Client: My target is a C-type lysozyme inhibitor domain-containing protein from Zymomonas: MKLKYLTLLALFVTTPILAEETSKNINIQEKSYHYLCDNKKNVTAHYINSEDQSRKETVSFLRLDIGDQSYGLTEAVSASGERYIGHHGLDLSHGLIWWSKGDSAFLSVFKGDNAQNSRIIYRNCRLLK

My starting antibody Fv is: VH: EVQLVQSGAEVKKPGESLKISCKGSGYTSNFYWVGWVRQMPGKGLEWMGIISPELGSIRYSPSFQGQVTISADKSITTAYLQWSSLKASDTAMYYCARQEEDSPDHYWGQGTLVTVSS VL: DIVMTQTPLSSPVTLGQPASISCRSSQSLLGPSGKNRLSWLQQRPGQPPRLLIYDASNRASGVPDRFSGSGAGTDFTLKISRVEAEDVGVYYCMQDKEVVNTFGGGTKVEIK

Folding the sequences together gives this model.
Amino acid sequence: MKLKYLTLLALFVTTPILAEETSKNINIQEKSYHYLCDNKKNVTAHYINSEDQSRKETVSFLRLDIGDQSYGLTEAVSASGERYIGHHGLDLSHGLIWWSKGDSAFLSVFKGDNAQNSRIIYRNCRLLK
Amino acid sequence: EVQLVQSGAEVKKPGESLKISCKGSGYTSNFYWVGWVRQMPGKGLEWMGIISPELGSIRYSPSFQGQVTISADKSITTAYLQWSSLKASDTAMYYCARQEEDSPDHYWGQGTLVTVSS
Amino acid sequence: DIVMTQTPLSSPVTLGQPASISCRSSQSLLGPSGKNRLSWLQQRPGQPPRLLIYDASNRASGVPDRFSGSGAGTDFTLKISRVEAEDVGVYYCMQDKEVVNTFGGGTKVEIK
């Protein structure tokens, strides 16, 4: 009984050493941007960037605040600009795509897992100063 | 696979109008940017402007604003570059370039040589 | 309006030797995702440009590992570790931070 807990403690001891090294090498930054889209719609984009300096890797997440609702998206590849996708980002059956480039962005929706066939719901979003 | 095919070479006189085309095929998404790039003889590359056909959004480089018209017909996946009155200084190679939504890839047309001489 | 400045204008290189190309931008190219919005393109004689490097340091598909990109913010470098005959051409940096991109002036790489 006590030996099982000591073995568990040894794993936790090694885990804190690994976690401490990983924790000291991870930087998290949040930057927020406010957009005004067509039909006076407002979007606030919160870019949450996590850098693992030991592996030279960056992971980026996006929180979109629209009215009193918040939506979580993860970074996706794109040839240009910044693209984020959430497969259940809108609700259980619909995903969201946020694509921004410079001072411009748009928000689109797709059904199920069909991100290639999306529809724009927030058009011509422009960055506010 | 994405392919961009541009219209053929043009020989024109100053003051004439011209519209050249860039037809795309093989794309996987409705959202992309198509830009036009000028390369004057022996010179570097210059972005002229860019269009998102699905958004209907067009942006010009400042030095080309009012000098050309960029347009698209999304029903045939074709972008256009147009002059109302050509000048000798418009003699150049013109490339179209497509920036994909869902990959890091850039695709380039083969180029359209435009020669404007009196 | 982001100005891109390349040096050198010409880089004659002995076959098998390294080449290094510098690009400076008038503004930081750091985007909202924490990535640097800088690409390197190659234009071989008589050909359209092709993408070599995206996001400052990622090689595009099919690009040999002798090409590498580095830098951040306003200062970027393209390196060719061992120049081969097929590497002759003009190399451009390009910012992808603004809606309309801008190019550097180009660097001609040639075998001496």

How does it sit?

Consultant: All structures and binding outcomes here are computed, not measured. Numbering is sequential along each chain; H: and L: mark heavy and light residues, and target residues have no prefix.

CDR-H3 grips the backbone of the target loop at A79, while CDR-H1 and CDR-H2 cover a hydrophobic patch of W99, F106 and I120. CDR-L1 meets the acidic E75 and E82, and CDR-L3 lies along K101 and G102.

Client: Does L:S33R improve, impair or maintain binding?

Consultant: It likely maintains predicted binding, so the start remains the incumbent. In CDR-L1, serine hydrogen-bonds to E82. Arginine forms salt bridges with E75 and E82 and reaches S60 and Y84. The charges match, but desolvating and ordering a long side chain may cancel the benefit.

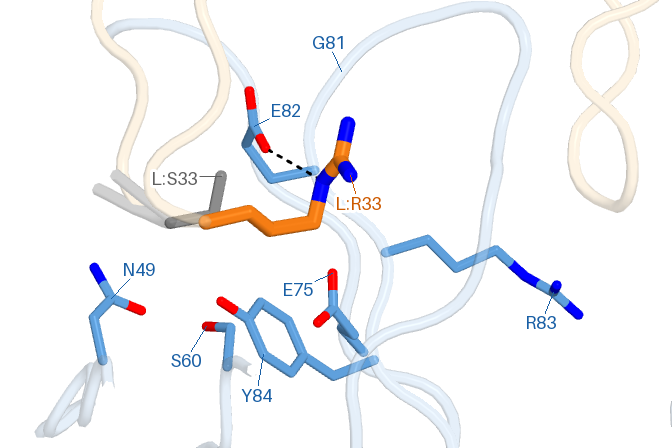
L:S33R near E75 and E82, with the old side chain gray, the new one orange and target residues blue. Dashes in these pictures mark polar contacts in a single prediction; some don't hold up in repeat predictions, and the text doesn't count them.

Client: Quick check on L:G34A with L:D96G: gain, loss or wash?

Consultant: A predicted wash, so neither is kept. The alanine in CDR-L1 rests against N49, which glycine only grazes. In CDR-L3, removing the aspartate gives up contact with S80. A small gain may offset a small loss.

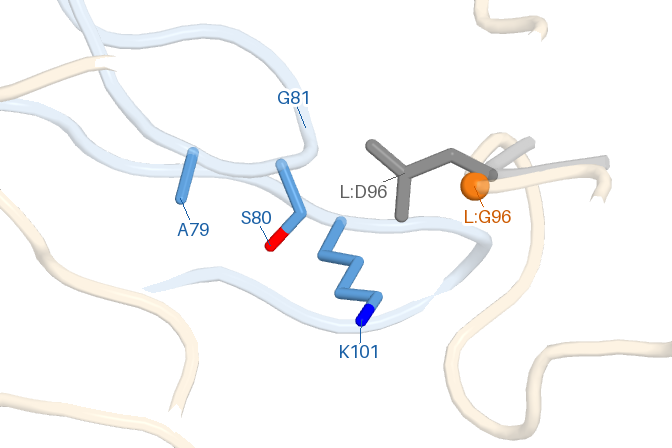
L:D96G beside S80, G81 and K101.

Client: Would you tag H:E101Q with L:G31R better, worse or a tie?

Consultant: Worse, as modelled. Glutamine in CDR-H3 stays against R83 and W99 and adds backbone hydrogen bonds, but cannot form glutamate's salt bridge with R83. The CDR-L1 arginine makes fuller contact with E82 without a salt bridge, and K101 loses hydrogen bonds to H:Q99 and L:V99. Either mutation could be responsible.

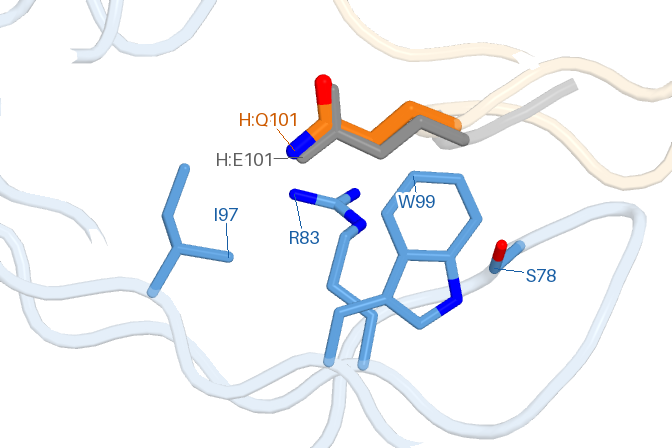
H:E101Q beside R83 and W99.

Client: What is your estimate for L:S33Y?

Consultant: It likely impairs predicted binding, by a large margin. Tyrosine lies against E75, E82 and Y84 and gains a backbone hydrogen bond to S60, but serine's bond to E82 disappears. A bulky ring may shield these acidic groups from water without satisfying them, whereas arginine pairs with both.

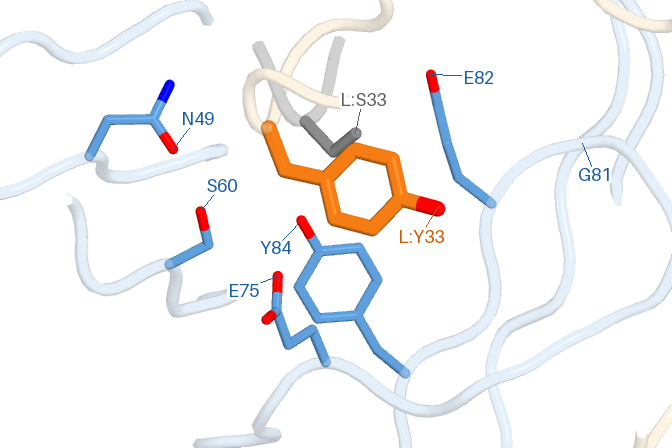
L:S33Y among E75, E82 and Y84.

Client: Is H:H106M a gain, a loss or a wash?

Consultant: A predicted gain, and this mutant becomes the incumbent. The CDR-H3 histidine touches A79 and hydrogen-bonds to its backbone, while methionine has no lasting target contact. H:Q99 takes over both roles at A79, giving up its bond to K101, and H:W33 meets S80. The benefit seems indirect, perhaps from letting neighbors settle around the target loop.

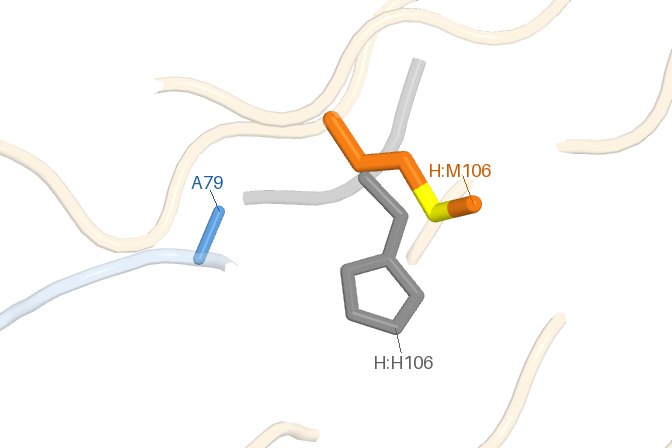
H:H106M near A79.

Client: Better, worse or tie for H:E100N with L:S33K?

Consultant: Far worse in the predictions. With asparagine, this CDR-H3 position loses its backbone hydrogen bonds to S78 and A79. Lysine reaches the A76 backbone but drops the bonds that serine makes to E75 and E82 in the incumbent. Both sites appear disturbed despite a new L:R37 salt bridge to E82, and I cannot separate their effects.

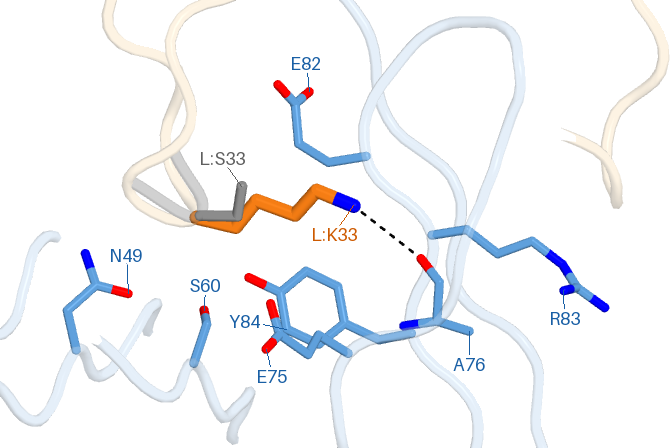
L:S33K near E75, A76 and E82.

Client: Should H:R59K with H:Q99T improve, impair or maintain binding?

Consultant: It is expected to impair it. In CDR-H2, arginine's salt bridge to D103 and hydrogen bond to S104 both vanish with lysine, while the like charge of R126 stays close. Lysine may lack the reach and geometry needed. The shorter threonine still touches A79 and S80 but loses the bond to the A79 backbone, which could also matter.

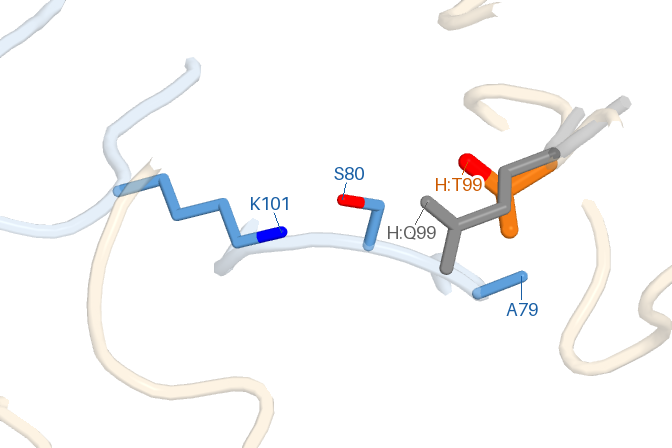
H:Q99T beside A79, S80 and K101.

Client: Quick check on H:W33Y with H:Q99E: gain, loss or wash?

Consultant: A computed gain, and both join H:H106M in the incumbent. In CDR-H1, tyrosine keeps tryptophan's contact with W99 and touches K101 instead of S80. Glutamate trades the bond to A79 for one to S80 and forms a salt bridge with K101, though H:E101 loses its bridge to R83. Pairing with the target's lysine plausibly helps, but neither mutation appears alone.

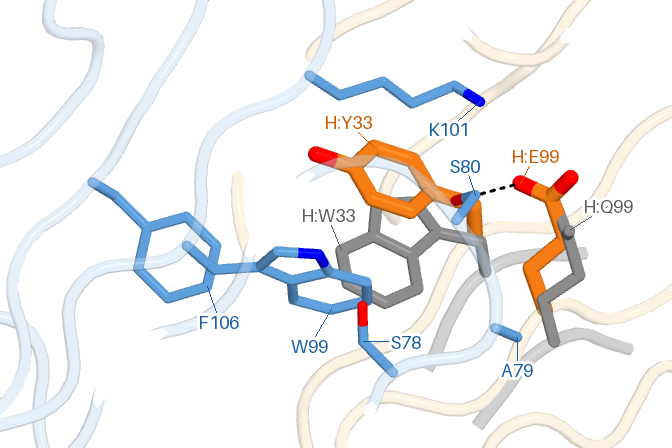
H:Q99E and H:W33Y around S80, W99 and K101.

Client: How would you tag H:E100I with L:R37N?

Consultant: Worse, by prediction. Isoleucine preserves the backbone bond to A79, so that bond does not require glutamate. In CDR-L1, arginine lies against G81, bonds to its backbone and forms a salt bridge with E82; asparagine offers only a hydrogen bond to E82. That makes L:R37N the likelier cause, though it is not isolated.

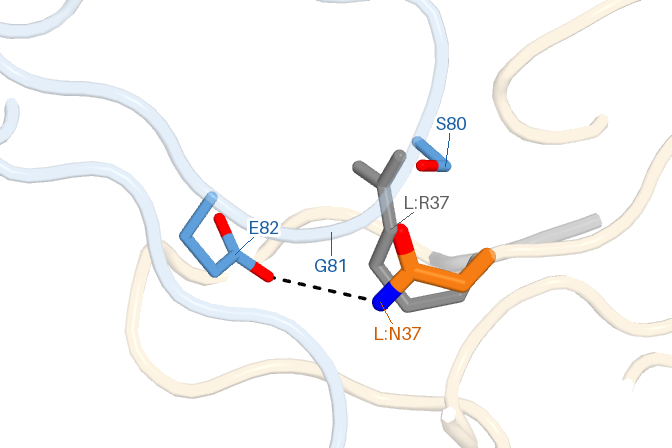
L:R37N near G81 and E82.

Client: Can you estimate the effect of H:N30T with L:V99I?

Consultant: It likely maintains modelled binding, and the incumbent stays. Threonine in CDR-H1 bonds to the backbone of Q116, which asparagine only brushes. Isoleucine in CDR-L3 sits more firmly against K101 than valine does, but H:Y33 loses its contact there. The added contacts bring no clear advantage.

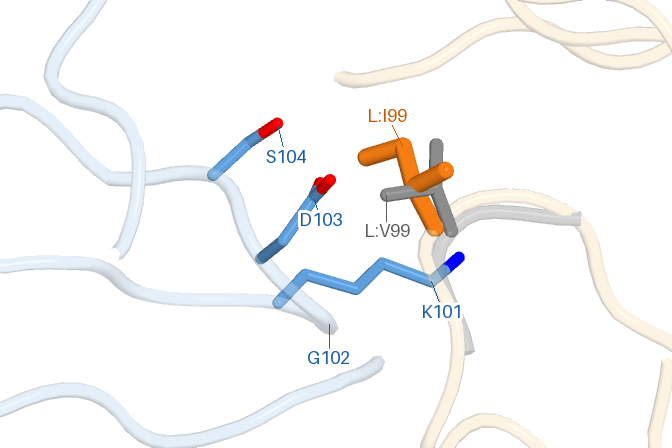
L:V99I beside K101, G102 and D103.

Client: Gain, loss or wash for H:S52H?

Consultant: A wash, as computed, so serine stays in the incumbent. It makes no stable target contact from CDR-H2, whereas histidine reaches F106. Contact between rings can be favorable, but here it may only repay the cost of partly burying a polar group.

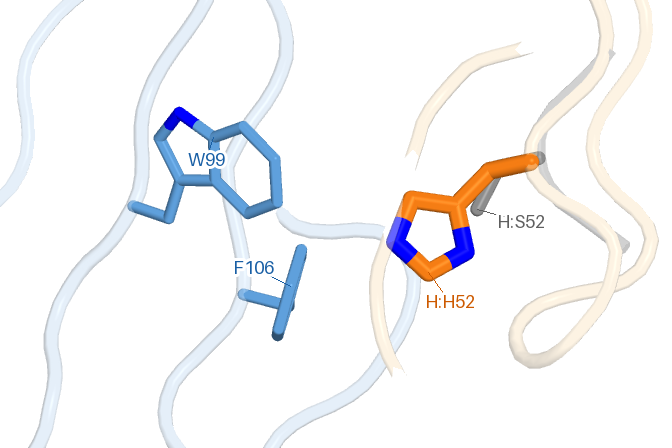
H:S52H near W99 and F106.

Client: And H:F31Q together with H:S52H: better, worse or tie?

Consultant: Better in the predictions, and both enter the incumbent. Phenylalanine in CDR-H1 touches F106, S118 and I120. Glutamine lies against W99 and I120 and hydrogen-bonds to S118, while histidine covers F106. H:S29 and H:N30 also engage the Q116 loop, although H:E99 loses its salt bridge. Since H:S52H alone ties, H:F31Q appears to matter, either by itself or because histidine takes over at F106.

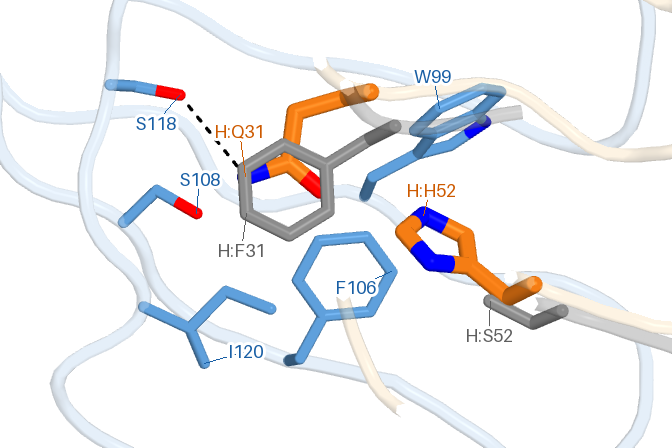
H:F31Q and H:S52H among W99, F106, S118 and I120.

Client: Does H:I50L improve, impair or maintain binding?

Consultant: It likely maintains predicted binding and is not kept. Leucine in CDR-H2 rests against K101, which isoleucine hardly reaches, and other contacts are unchanged. These similarly sized hydrophobic side chains seem interchangeable here.

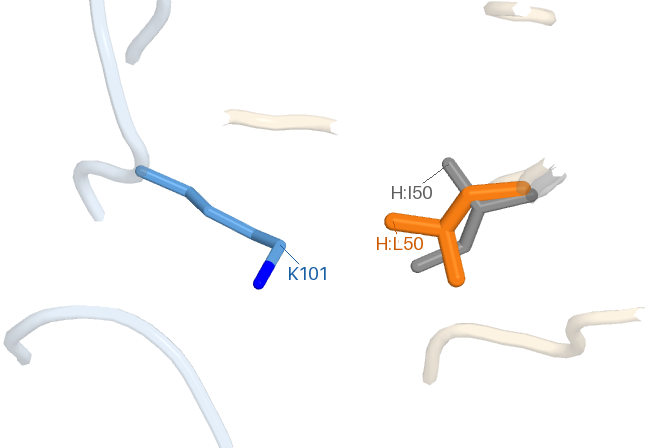
H:I50L beside K101.

Client: Quick check on H:L55E: gain, loss or wash?

Consultant: A predicted wash, so leucine stays. Glutamate keeps this CDR-H2 position's contacts with F106, I120 and R123 and adds a bond to the N124 backbone, and H:E99 regains its salt bridge. The cost of placing a charge beside hydrophobic residues may offset those gains.

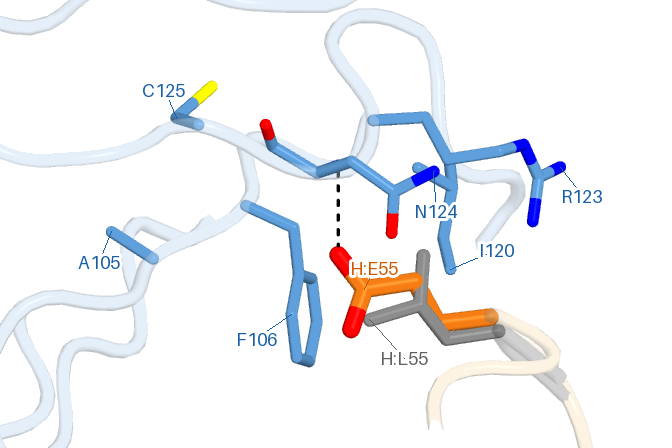
H:L55E among F106, I120, R123 and N124.

Client: Which tag fits H:S103Y with L:K35R?

Consultant: A tie, as modelled, and neither is carried forward. Tyrosine in CDR-H3 makes the same backbone bond to A79 as serine. Arginine in CDR-L1 keeps lysine's salt bridge with E75 and adds contact with T58, while L:S33 loses its bond to E75. The main interactions survive, which may explain the tie.

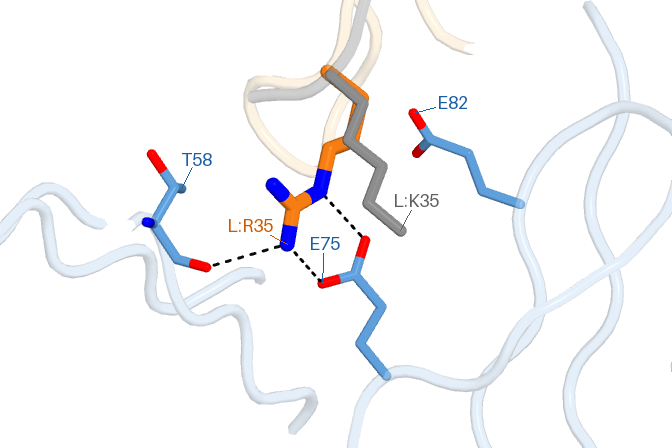
L:K35R near T58, E75 and E82.

Client: What is your estimate for H:S29I with L:N101K?

Consultant: It likely impairs predicted binding. Isoleucine in CDR-H1 touches Q116 as serine does. In CDR-L3, asparagine hydrogen-bonds to the target's K101, and lysine replaces that bond with a nearby like charge. Repulsion is a plausible cause, but H:D102 also loses its bond to Q116, so H:S29I may contribute.

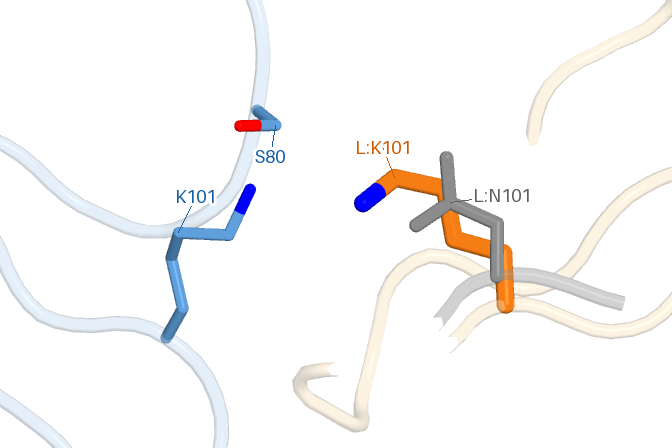
L:N101K beside the target's S80 and K101.

Client: Which design comes out best overall?

Consultant: The incumbent carrying H:F31Q, H:W33Y, H:S52H, H:Q99E and H:H106M, with the light chain unchanged. It is predicted to bind far better than the start, and its interface is modelled with confidence.

Its sequence is: VH: EVQLVQSGAEVKKPGESLKISCKGSGYTSNQYYVGWVRQMPGKGLEWMGIIHPELGSIRYSPSFQGQVTISADKSITTAYLQWSSLKASDTAMYYCAREEEDSPDMYWGQGTLVTVSS VL: DIVMTQTPLSSPVTLGQPASISCRSSQSLLGPSGKNRLSWLQQRPGQPPRLLIYDASNRASGVPDRFSGSGAGTDFTLKISRVEAEDVGVYYCMQDKEVVNTFGGGTKVEIK

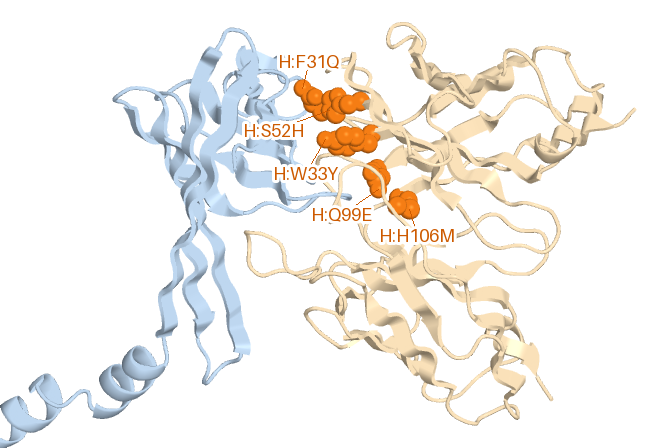
The whole final complex, with the target pale blue, the binder pale orange and side chains that differ from the start as orange spheres.

Client: What does this target want from a binder?

Consultant: The predictions favor backbone bonds to A79 from H:E100 and H:S103, where other side chains can keep the same bonds. Nearby, they prefer H:M106 to histidine, even without direct contact. Around S80 and K101, they favor the aromatic H:Y33 together with the acidic H:E99, plus a neutral hydrogen-bond partner in L:N101. Over W99, F106 and I120, they favor the polar H:Q31 combined with the ring of H:H52, while H:L55 tolerates glutamate.

They also favor keeping H:R59 facing D103, H:E101 against R83, and L:R37 at G81 and E82, though that evidence comes from double mutants. E75 pairs with either lysine or arginine at L:K35, and L:S33 can stay small or become arginine.

The things to avoid are tyrosine at L:S33, the combination of H:E100N and L:S33K, and probably a positive charge beside K101. Extra contact alone often leaves predicted binding unchanged, so weigh each new interaction against what it displaces.